Redesigning a minibinder against a CGNR zinc finger protein

The starting design is a 70-residue minibinder with three helices, set against a zinc finger CGNR domain-containing protein from Actinomycetes.

Target: MLPDEVVPVRLMATVWADTSGLHDDLRTREDLDAWLDDVGVERGSRQSSAAELALARRLRDAVRRLAAQVTADDRQSPTVDVDTALSDLNDLVTHLPVPQLTFADGKLRETSSRGASPVVTGLARVARESIALLGGPEATKLQACYAPGCVLYFMKTHPRREWCSVACGNRARAARHYEKIRSTR

Starting binder: DEEERYERYFERFDRLVQRLERKLSPKGRRAFRRLMDYFQINGDDDDDFDLERFFRMRLRALNQFRREYV

Modelled complex:
Amino acid sequence: MLPDEVVPVRLMATVWADTSGLHDDLRTREDLDAWLDDVGVERGSRQSSAAELALARRLRDAVRRLAAQVTADDRQSPTVDVDTALSDLNDLVTHLPVPQLTFADGKLRETSSRGASPVVTGLARVARESIALLGGPEATKLQACYAPGCVLYFMKTHPRREWCSVACGNRARAARHYEKIRSTR
Amino acid sequence: DEEERYERYFERFDRLVQRLERKLSPKGRRAFRRLMDYFQINGDDDDDFDLERFFRMRLRALNQFRREYV
């Protein structure tokens, strides 16, 4: 969902809704592998583990909870509380490699801290991007999509953009029209 | 009924969008994205809003795009 949005917004969009109810695009390890490939996160040649899937789902739910906070979203929120969401986001970002300076054989060398798996490292990068979005100047552009039945967030990159997609905008206009017709009957 | 008629407009619009996304060259995709961006920011929210005209104009614009780029 939302292939033109930044990766944290695309992560949140793995929970979406239609007339059948809520859907989750991160249910299985295969789903995670497909999503990582879609957003261009290098993951190596093996299938993601169950632990890596659980971590991705925790990250997504944390980012969605914090997006609800930033946007003052009054739709139904994820079940995780704000403190848990902050801890999950901040803990995950610690898996990014950091530069190290070592001294061996009379020489100083720059190395990096031992990395987590490619999947965990990739999720940690998404966590860092989420922190930059939610806590940075672009946070004011993050908006909830209030089209009927939508649960998504999007970046309001233009003052007149009110919906996450053309389809949601069409649906919202139709809903306003039907309400007007009912009220005049 | 009227809600069912407008549902058909939604379906026609969505089907056309899906078909175009599958057929477009890279140049066509860039032009298509500009059209979708235009739709996102140019909604009619004034007092004389006409839903049927709104959808007909968007379908017409998509069909014109298709003739030019497909």
């Amino acid at each position: 969902m939302l292939p033109d949005e930044v990766v944290p917004v695309r992560l949140m969009a793995t929970v979406w809704a239609d007339t059948s109810g809520l859907h989750d695009d991160l249910r299985t390890r295969e789903d995670l592998d497909a999503w990582l490939d879609d957003v261009g996160v290098e993951r190596g040649s093996r299938q993601s583990s169950a632990a890596e899937l659980a971590l991705a789902r925790r990250l997504r739910d944390a980012v969605r909870r914090l997006a609800a906070q930033v946007t003052a979203d009054d739709r139904q929120s994820p079940t995780v509380d704000v403190d848990t969401a902050l801890s999950d986001l901040n803990d995950l970002v610690t898996h990014l490699p950091v530069p190290q300076l070592t001294f061996a054989d009379g020489k100083l060398r720059e190395t990096s801290s031992r990395g987590a798996s490619p999947v965990v490292t990739g999720l940690a990068r998404v966590a860092r991007e989420s922190i930059a979005l939610l806590g940075g100047p672009e946070a004011t552009k993050l908006q909830a999509c209030y089209a009927p039945g939508c649960v998504l967030y999007f970046m309001k990159t233009h003052p007149r953009r009110e919906w996450c997609s053309v389809a949601c905008g069409n649906r919202a206009r139709a809903a306003r029209h039907y309400e007007k017709i009912r009220s005049t009957r | 009924d009227e809600e069912e008629r407008y549902e058909r407009y939604f379906e026609r619009f969505d089907r056309l969008v899906q078909r175009l996304e599958r057929k477009l060259s890279p140049k066509g995709r860039r032009a298509f994205r500009r059209l979708m961006d235009y739709f996102q920011i140019n909604g009619d929210d004034d007092d004389d809003f006409d839903l049927e005209r709104f959808f007909r104009m968007r379908l017409r614009a998509l069909n014109q795009f298709r003739r030019e780029y497909v």

The binder's first and third helices lie along a target helix that includes Val166 through Tyr178. Its second helix meets Val166, the loop just before it, and Asp4 near the target's N-terminus. Every structure and binding change described here is computed by a model, and none is measured. Each mutant is compared with the parent, the best design up to that point, and substitutions are always in the binder.

The first mutant is Glu2→Arg/Phe55→Pro. Glu2 only grazes the target's Ile181 and Arg185, while Phe55, in the third helix, rests against its Asn170. The mutant ranks worse and is dropped. Neither new residue keeps a hold on the target. Proline removes the ring and tends to disrupt helices, making it the likelier cause, though the substitutions are not separated.

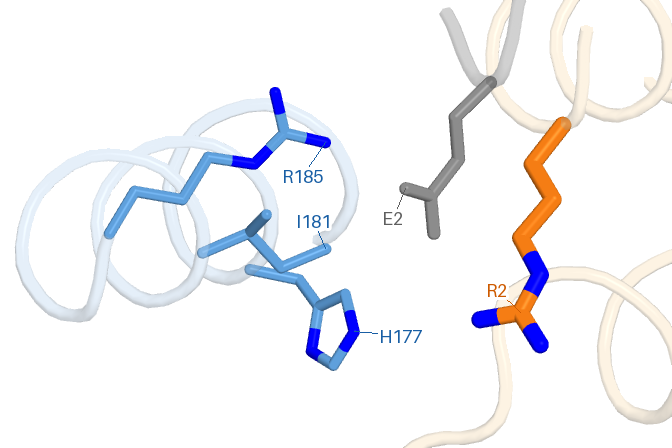
Glu2→Arg near the target's His177, Ile181 and Arg185, with the old side chain gray, the new one orange and target residues blue. These views use one predicted model apiece and draw its polar contacts as dashes; the description keeps to bonds found in a majority of the models.

Phe13→Trp enlarges a first-helix ring that touches the target's Val166. Computed binding holds about level, so the parent stays. Tryptophan meets the same valine, and its extra surface seems to add little.

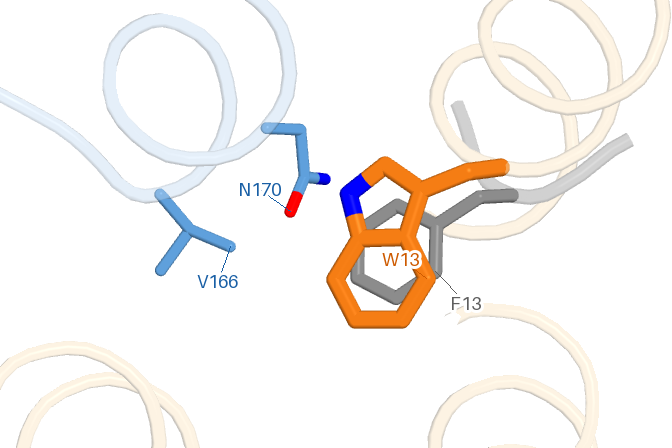
Phe13→Trp beside the target's Val166 and Asn170.

Leu51→Phe changes a third-helix residue nestled against the target's Arg173, Ala174 and His177. It ranks about the same and is not kept. The ring retains Ala174 and His177 but loses Arg173, suggesting that either hydrophobic shape serves.

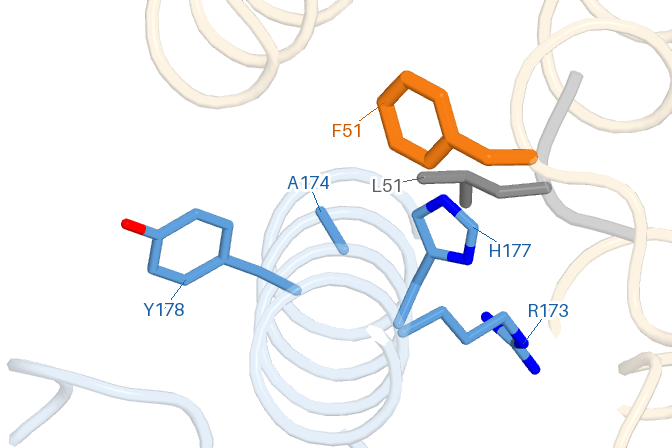
Leu51→Phe with the target's Arg173, Ala174, His177 and Tyr178.

Glu21→Arg/Asp37→Met replaces acids in the first and second helices, neither in lasting contact with the target. The modelled interface improves, and this becomes the parent. Arg21 lies against the target's Pro3 and forms a salt bridge with its Asp4. Met37 leans on the target's Arg161, which the binder's Gln40 now also engages. Opposite charges and added packing are both plausible contributors.

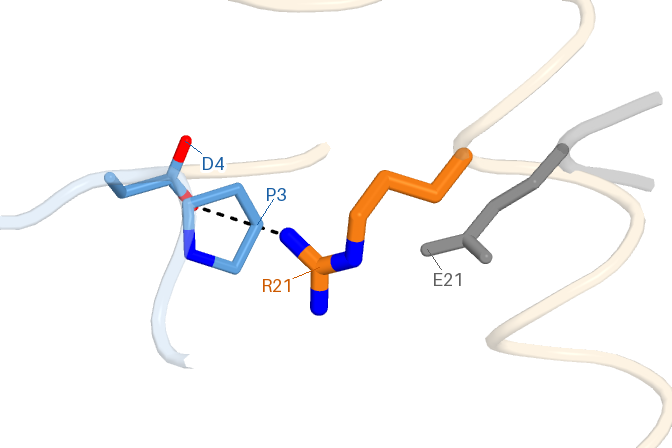
Glu21→Arg beside the target's Pro3 and Asp4.

Next is Glu3→Ile/Gly43→Ala/Arg58→Gln. Glu3 touches the target's Tyr178 and pairs with its Arg182, while the loop residue Gly43 skims its Arg173. Arg58, in the third helix, hydrogen-bonds to the target's Asn170 and sits near the likewise positive Arg173. The combination is computed to be favorable and is carried forward. Ile3 keeps Tyr178 without the salt bridge, Ala43 settles against Arg173, and Gln58 preserves the hydrogen bond. Relief of charge repulsion may help, but no substitution can be credited alone.

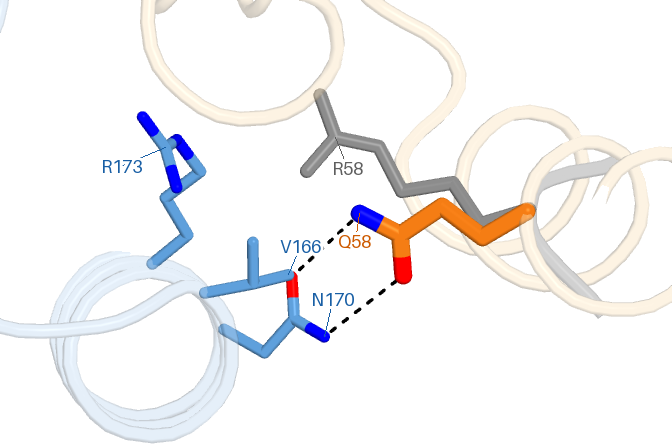
Arg58→Gln with the target's Val166, Asn170 and Arg173.

Tyr6→Val/Phe55→Thr exchanges two rings: Tyr6 on the first helix, currently against the target's Ala174 and His177, and Phe55, against its Asn170. The modelled interface deteriorates, and the parent stands. Both new side chains lose touch with the target, and the binder's Phe10 loses some of its packing. Valine and threonine are probably too short, and their branching also suits helices poorly.

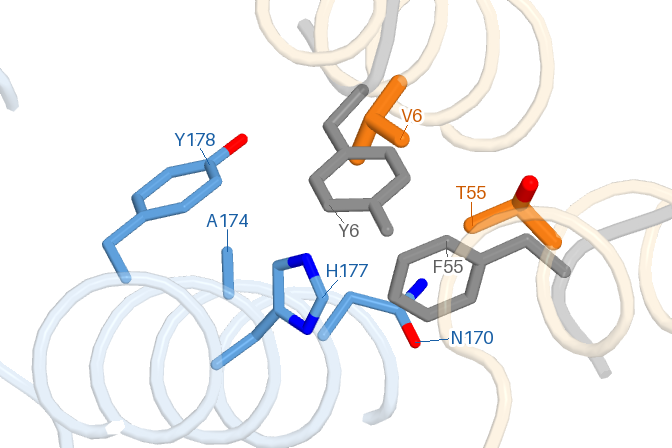
Tyr6→Val/Phe55→Thr facing the target's Asn170, Ala174, His177 and Tyr178.

Arg33→Lys/Phe39→Leu alters the second helix, where Arg33 makes a salt bridge with the target's Asp4 and Phe39 covers its Val166. The ranking hardly moves, and neither is retained. Lys33 still touches Asp4 without the salt bridge, and Leu39 only brushes Val166. The contacts don't explain why these losses cost so little.

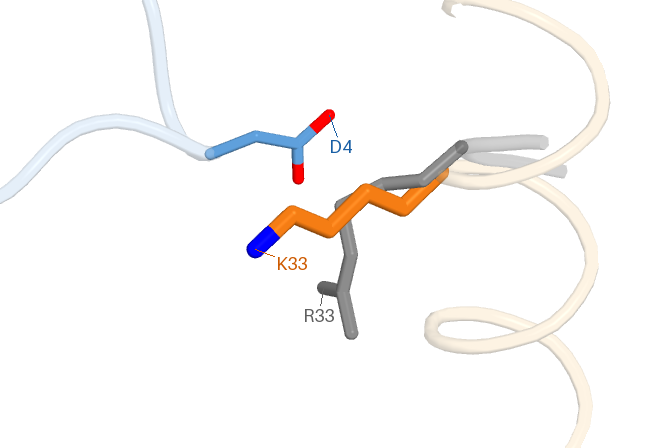
Arg33→Lys next to the target's Asp4.

Phe10→Trp changes a first-helix ring seated against the target's Asn170, Arg171 and Ala174. Computed binding goes down, and the mutant is set aside. Tryptophan keeps Asn170 and Arg171 but loses Ala174, perhaps because it is too broad to settle there.

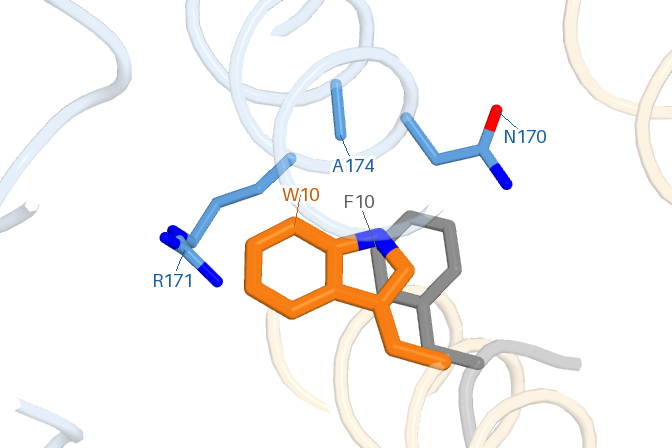
Phe10→Trp against the target's Asn170, Arg171 and Ala174.

Phe10→Met puts a thioether chain at that same site. This mutant ranks better and becomes the parent. Methionine retains Asn170, Arg171 and Ala174, while the binder's Asp47 and Phe49 pick up contacts with the target's Lys180 and Arg173, respectively. Together with the tryptophan result, this suggests that a slim, flexible side chain fits more comfortably than a rigid ring.

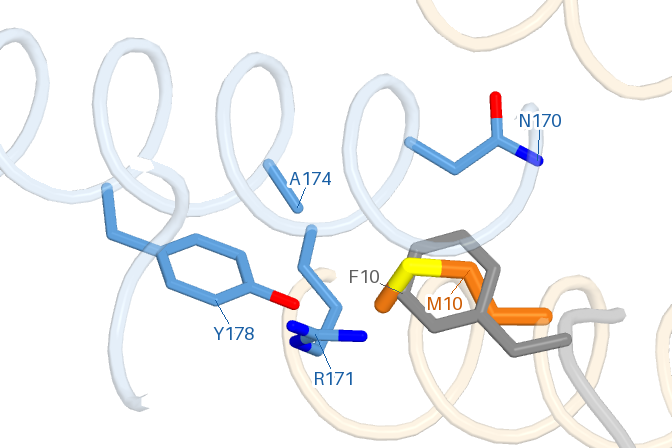
Phe10→Met with the target's Asn170, Arg171, Ala174 and Tyr178.

In Glu11→Ala/Asp14→Asn/Ser25→Asp, only Asp14 on the first helix reaches the target, lightly touching Ala167. The result is computed to be neutral, and the parent is unchanged. Asn14 is just as marginal, and the other new residues stay off the interface, which probably explains the indifference.

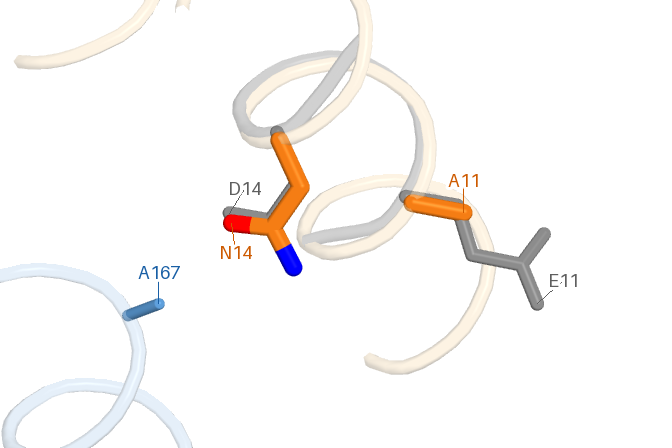
Glu11→Ala and Asp14→Asn, with the target's Ala167.

Phe13→Met revisits the ring on the target's Val166. It ranks level with the parent and is left behind. Methionine gives up Val166 and merely grazes the target's Asn170, so that valine contact appears dispensable at this position.

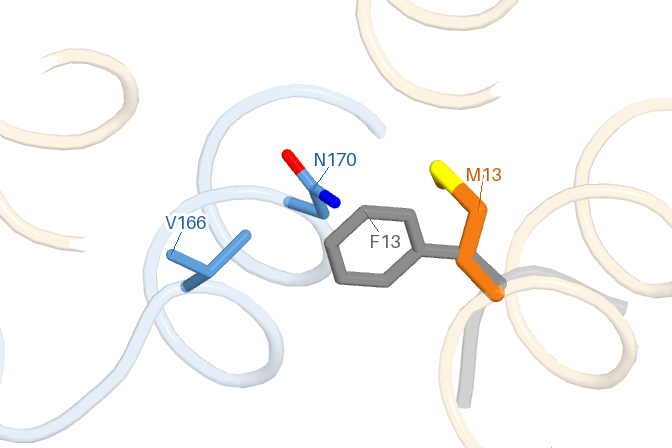
Phe13→Met near the target's Val166 and Asn170.

Asp14→Asn/Arg19→Ser/Asp44→Glu combines the residue skimming the target's Ala167 with a first-helix arginine and a loop aspartate that have no stable partners on the target. Computed binding is essentially unchanged, so the parent remains. Asn14 still skims Ala167, and Ser19 and Glu44 find nothing to hold.

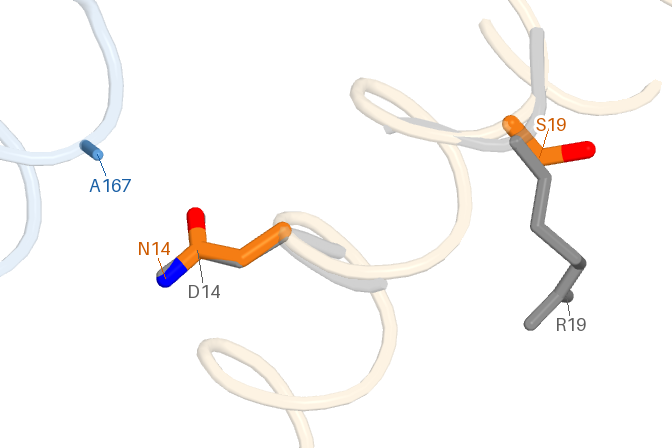
Asp14→Asn and Arg19→Ser, with the target's Ala167.

Asp1→Ser/Phe54→Met changes the free N-terminal residue and a third-helix ring lying against the target's Arg173. The modelled interface is about as good as before, and the pair is not adopted. Ser1 stays clear, while Met54 takes over the arginine contact, which apparently needs no aromatic ring.

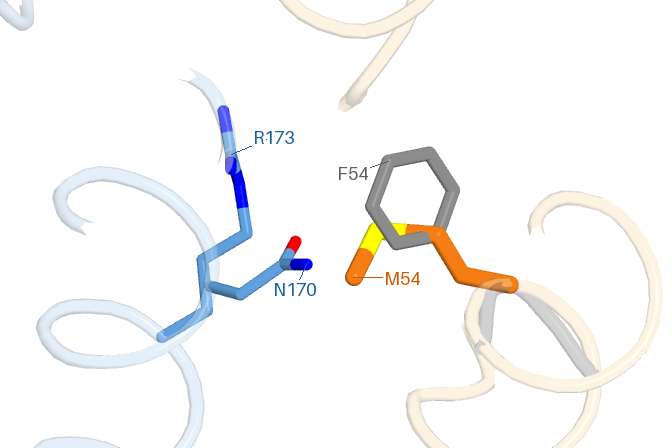
Phe54→Met with the target's Asn170 and Arg173.

Asp14→Asn/Asp44→Glu repeats two earlier substitutions with Arg19 left in place. Asp14 is at the edge of the target's Ala167, and Asp44 is unengaged. The ranking is again similar, and the parent stays. Neither replacement gains a contact, consistent with both being peripheral in this design.

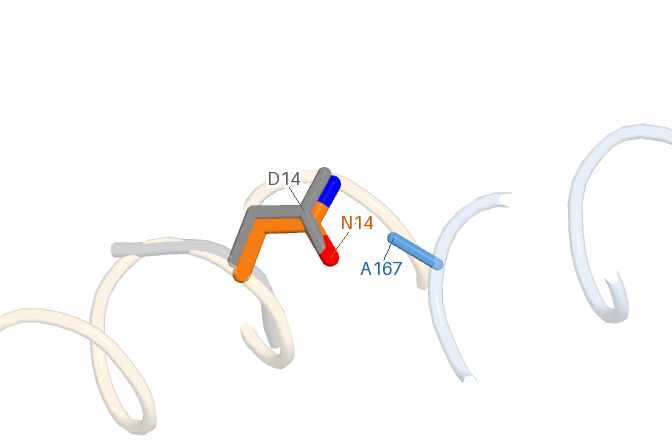
Asp14→Asn near the target's Ala167.

Phe55→Trp enlarges the ring against the target's Asn170. It is computed to be unfavorable and is discarded. Yet tryptophan hydrogen-bonds to Asn170 and extends to Ala174. Elsewhere, the binder's Ile3 loses a backbone hydrogen bond to the target's Tyr178, and Phe49 leaves its Arg173. The added bulk may shift the binder enough to outweigh the local gains.

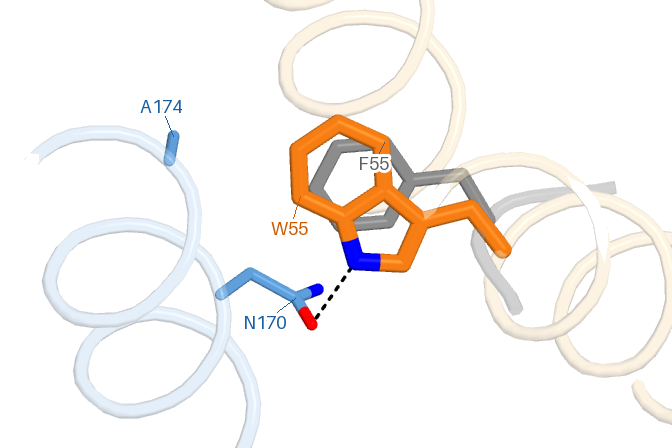
Phe55→Trp against the target's Asn170 and Ala174.

Phe13→His/Phe39→Leu/Gln58→Trp changes two rings on the target's Val166 and the glutamine that hydrogen-bonds to its Asn170. The mutant ranks far worse and is dropped. The model cannot place it reliably, so its contacts offer no explanation. Leu39 was tolerated earlier, which casts more suspicion on the polar His13 or the bulky Trp58, without deciding between them.

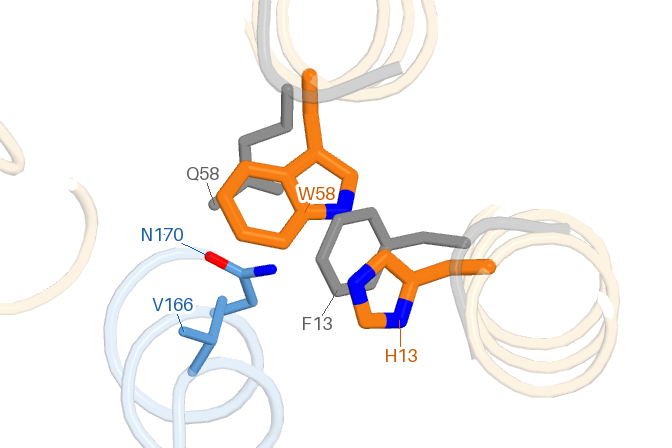
Phe13→His and Gln58→Trp, with the target's Val166 and Asn170.

Met36→Leu/Asp44→Glu changes a second-helix residue on the target's Val166, along with the unengaged loop aspartate. Computed binding stays roughly where it was, and so does the parent. Leucine keeps the valine contact and Glu44 makes none, so this looks like an even hydrophobic trade.

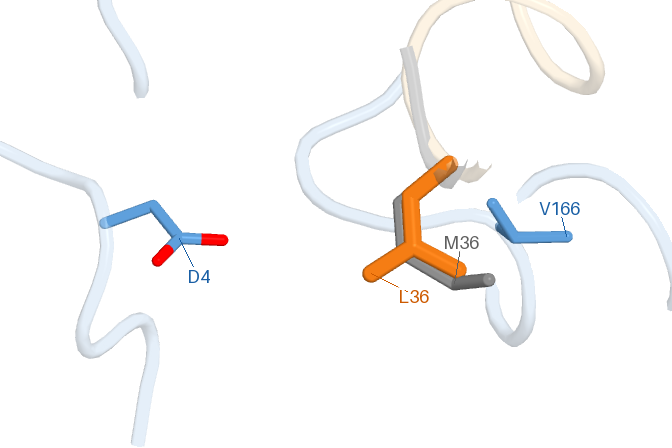
Met36→Leu with the target's Asp4 and Val166.

Tyr6→His/Phe13→Ile/Asp14→Asn falls entirely in the first helix. Tyr6 now lies against the target's His177 and Tyr178, Phe13 meets its Val166, and Asp14 grazes its Ala167. Computed binding goes up, and the mutant replaces the parent. His6 both touches and hydrogen-bonds to Tyr178, Ile13 sits lightly by Val166 and Asn170, and Asn14 closes in on Ala167. The second helix gains contacts too. Earlier mutants containing Asn14 were neutral, so the benefit probably involves His6, Ile13 or the combination.

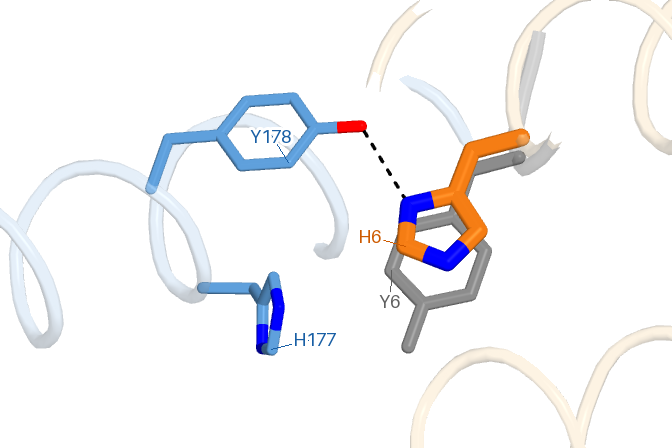
Tyr6→His beside the target's His177 and Tyr178.

That mutant is the best design overall. It ranks far better than the start, its interface is predicted with confidence, and it carries Glu3→Ile/Tyr6→His/Phe10→Met/Phe13→Ile/Asp14→Asn/Glu21→Arg/Asp37→Met/Gly43→Ala/Arg58→Gln.

Final binder: DEIERHERYMERINRLVQRLRRKLSPKGRRAFRRLMMYFQINADDDDDFDLERFFRMQLRALNQFRREYV

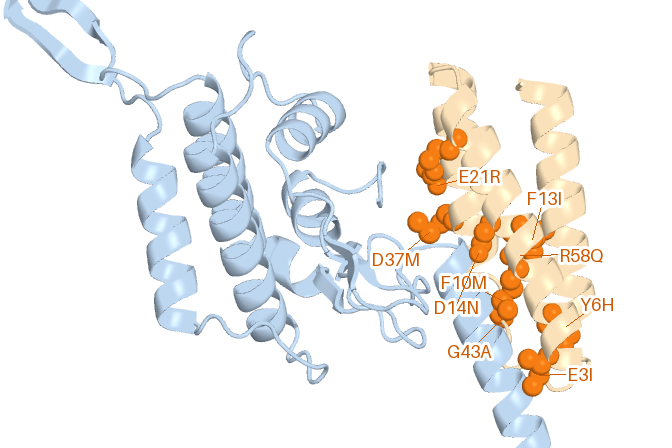
The final complex, with the target pale blue, the binder pale orange and side chains that differ from the start as orange spheres.

The predictions favor a binder that covers the target's helix with side chains of carefully matched size. Around the target's Asn170 and Ala174, they favor methionine at binder position 10 and phenylalanine at 55, with neutral Gln58 supplying a hydrogen bond. Ile3 and His6 meet the target's Tyr178. Binder positions 36 and 39 cover its Val166, while 51 and 54 lie against its Arg173, and all tolerate some hydrophobic exchange, as does 13.

Around that core, the favored design brings Arg21 and Arg33 to the target's Asp4. Met37, Gln40 and Ile41 line the loop before the target's helix, and the binder's Asp44 ends up paired with the target's Arg173 and Arg176. Several of these residues arrived together, so their individual value is uncertain.

The clearest thing to avoid, by these predictions, is tryptophan at 10 or 55. Mutants with proline or threonine at 55, valine at 6, or histidine at 13 together with tryptophan at 58 also fare poorly, although each carries other substitutions that may share the blame.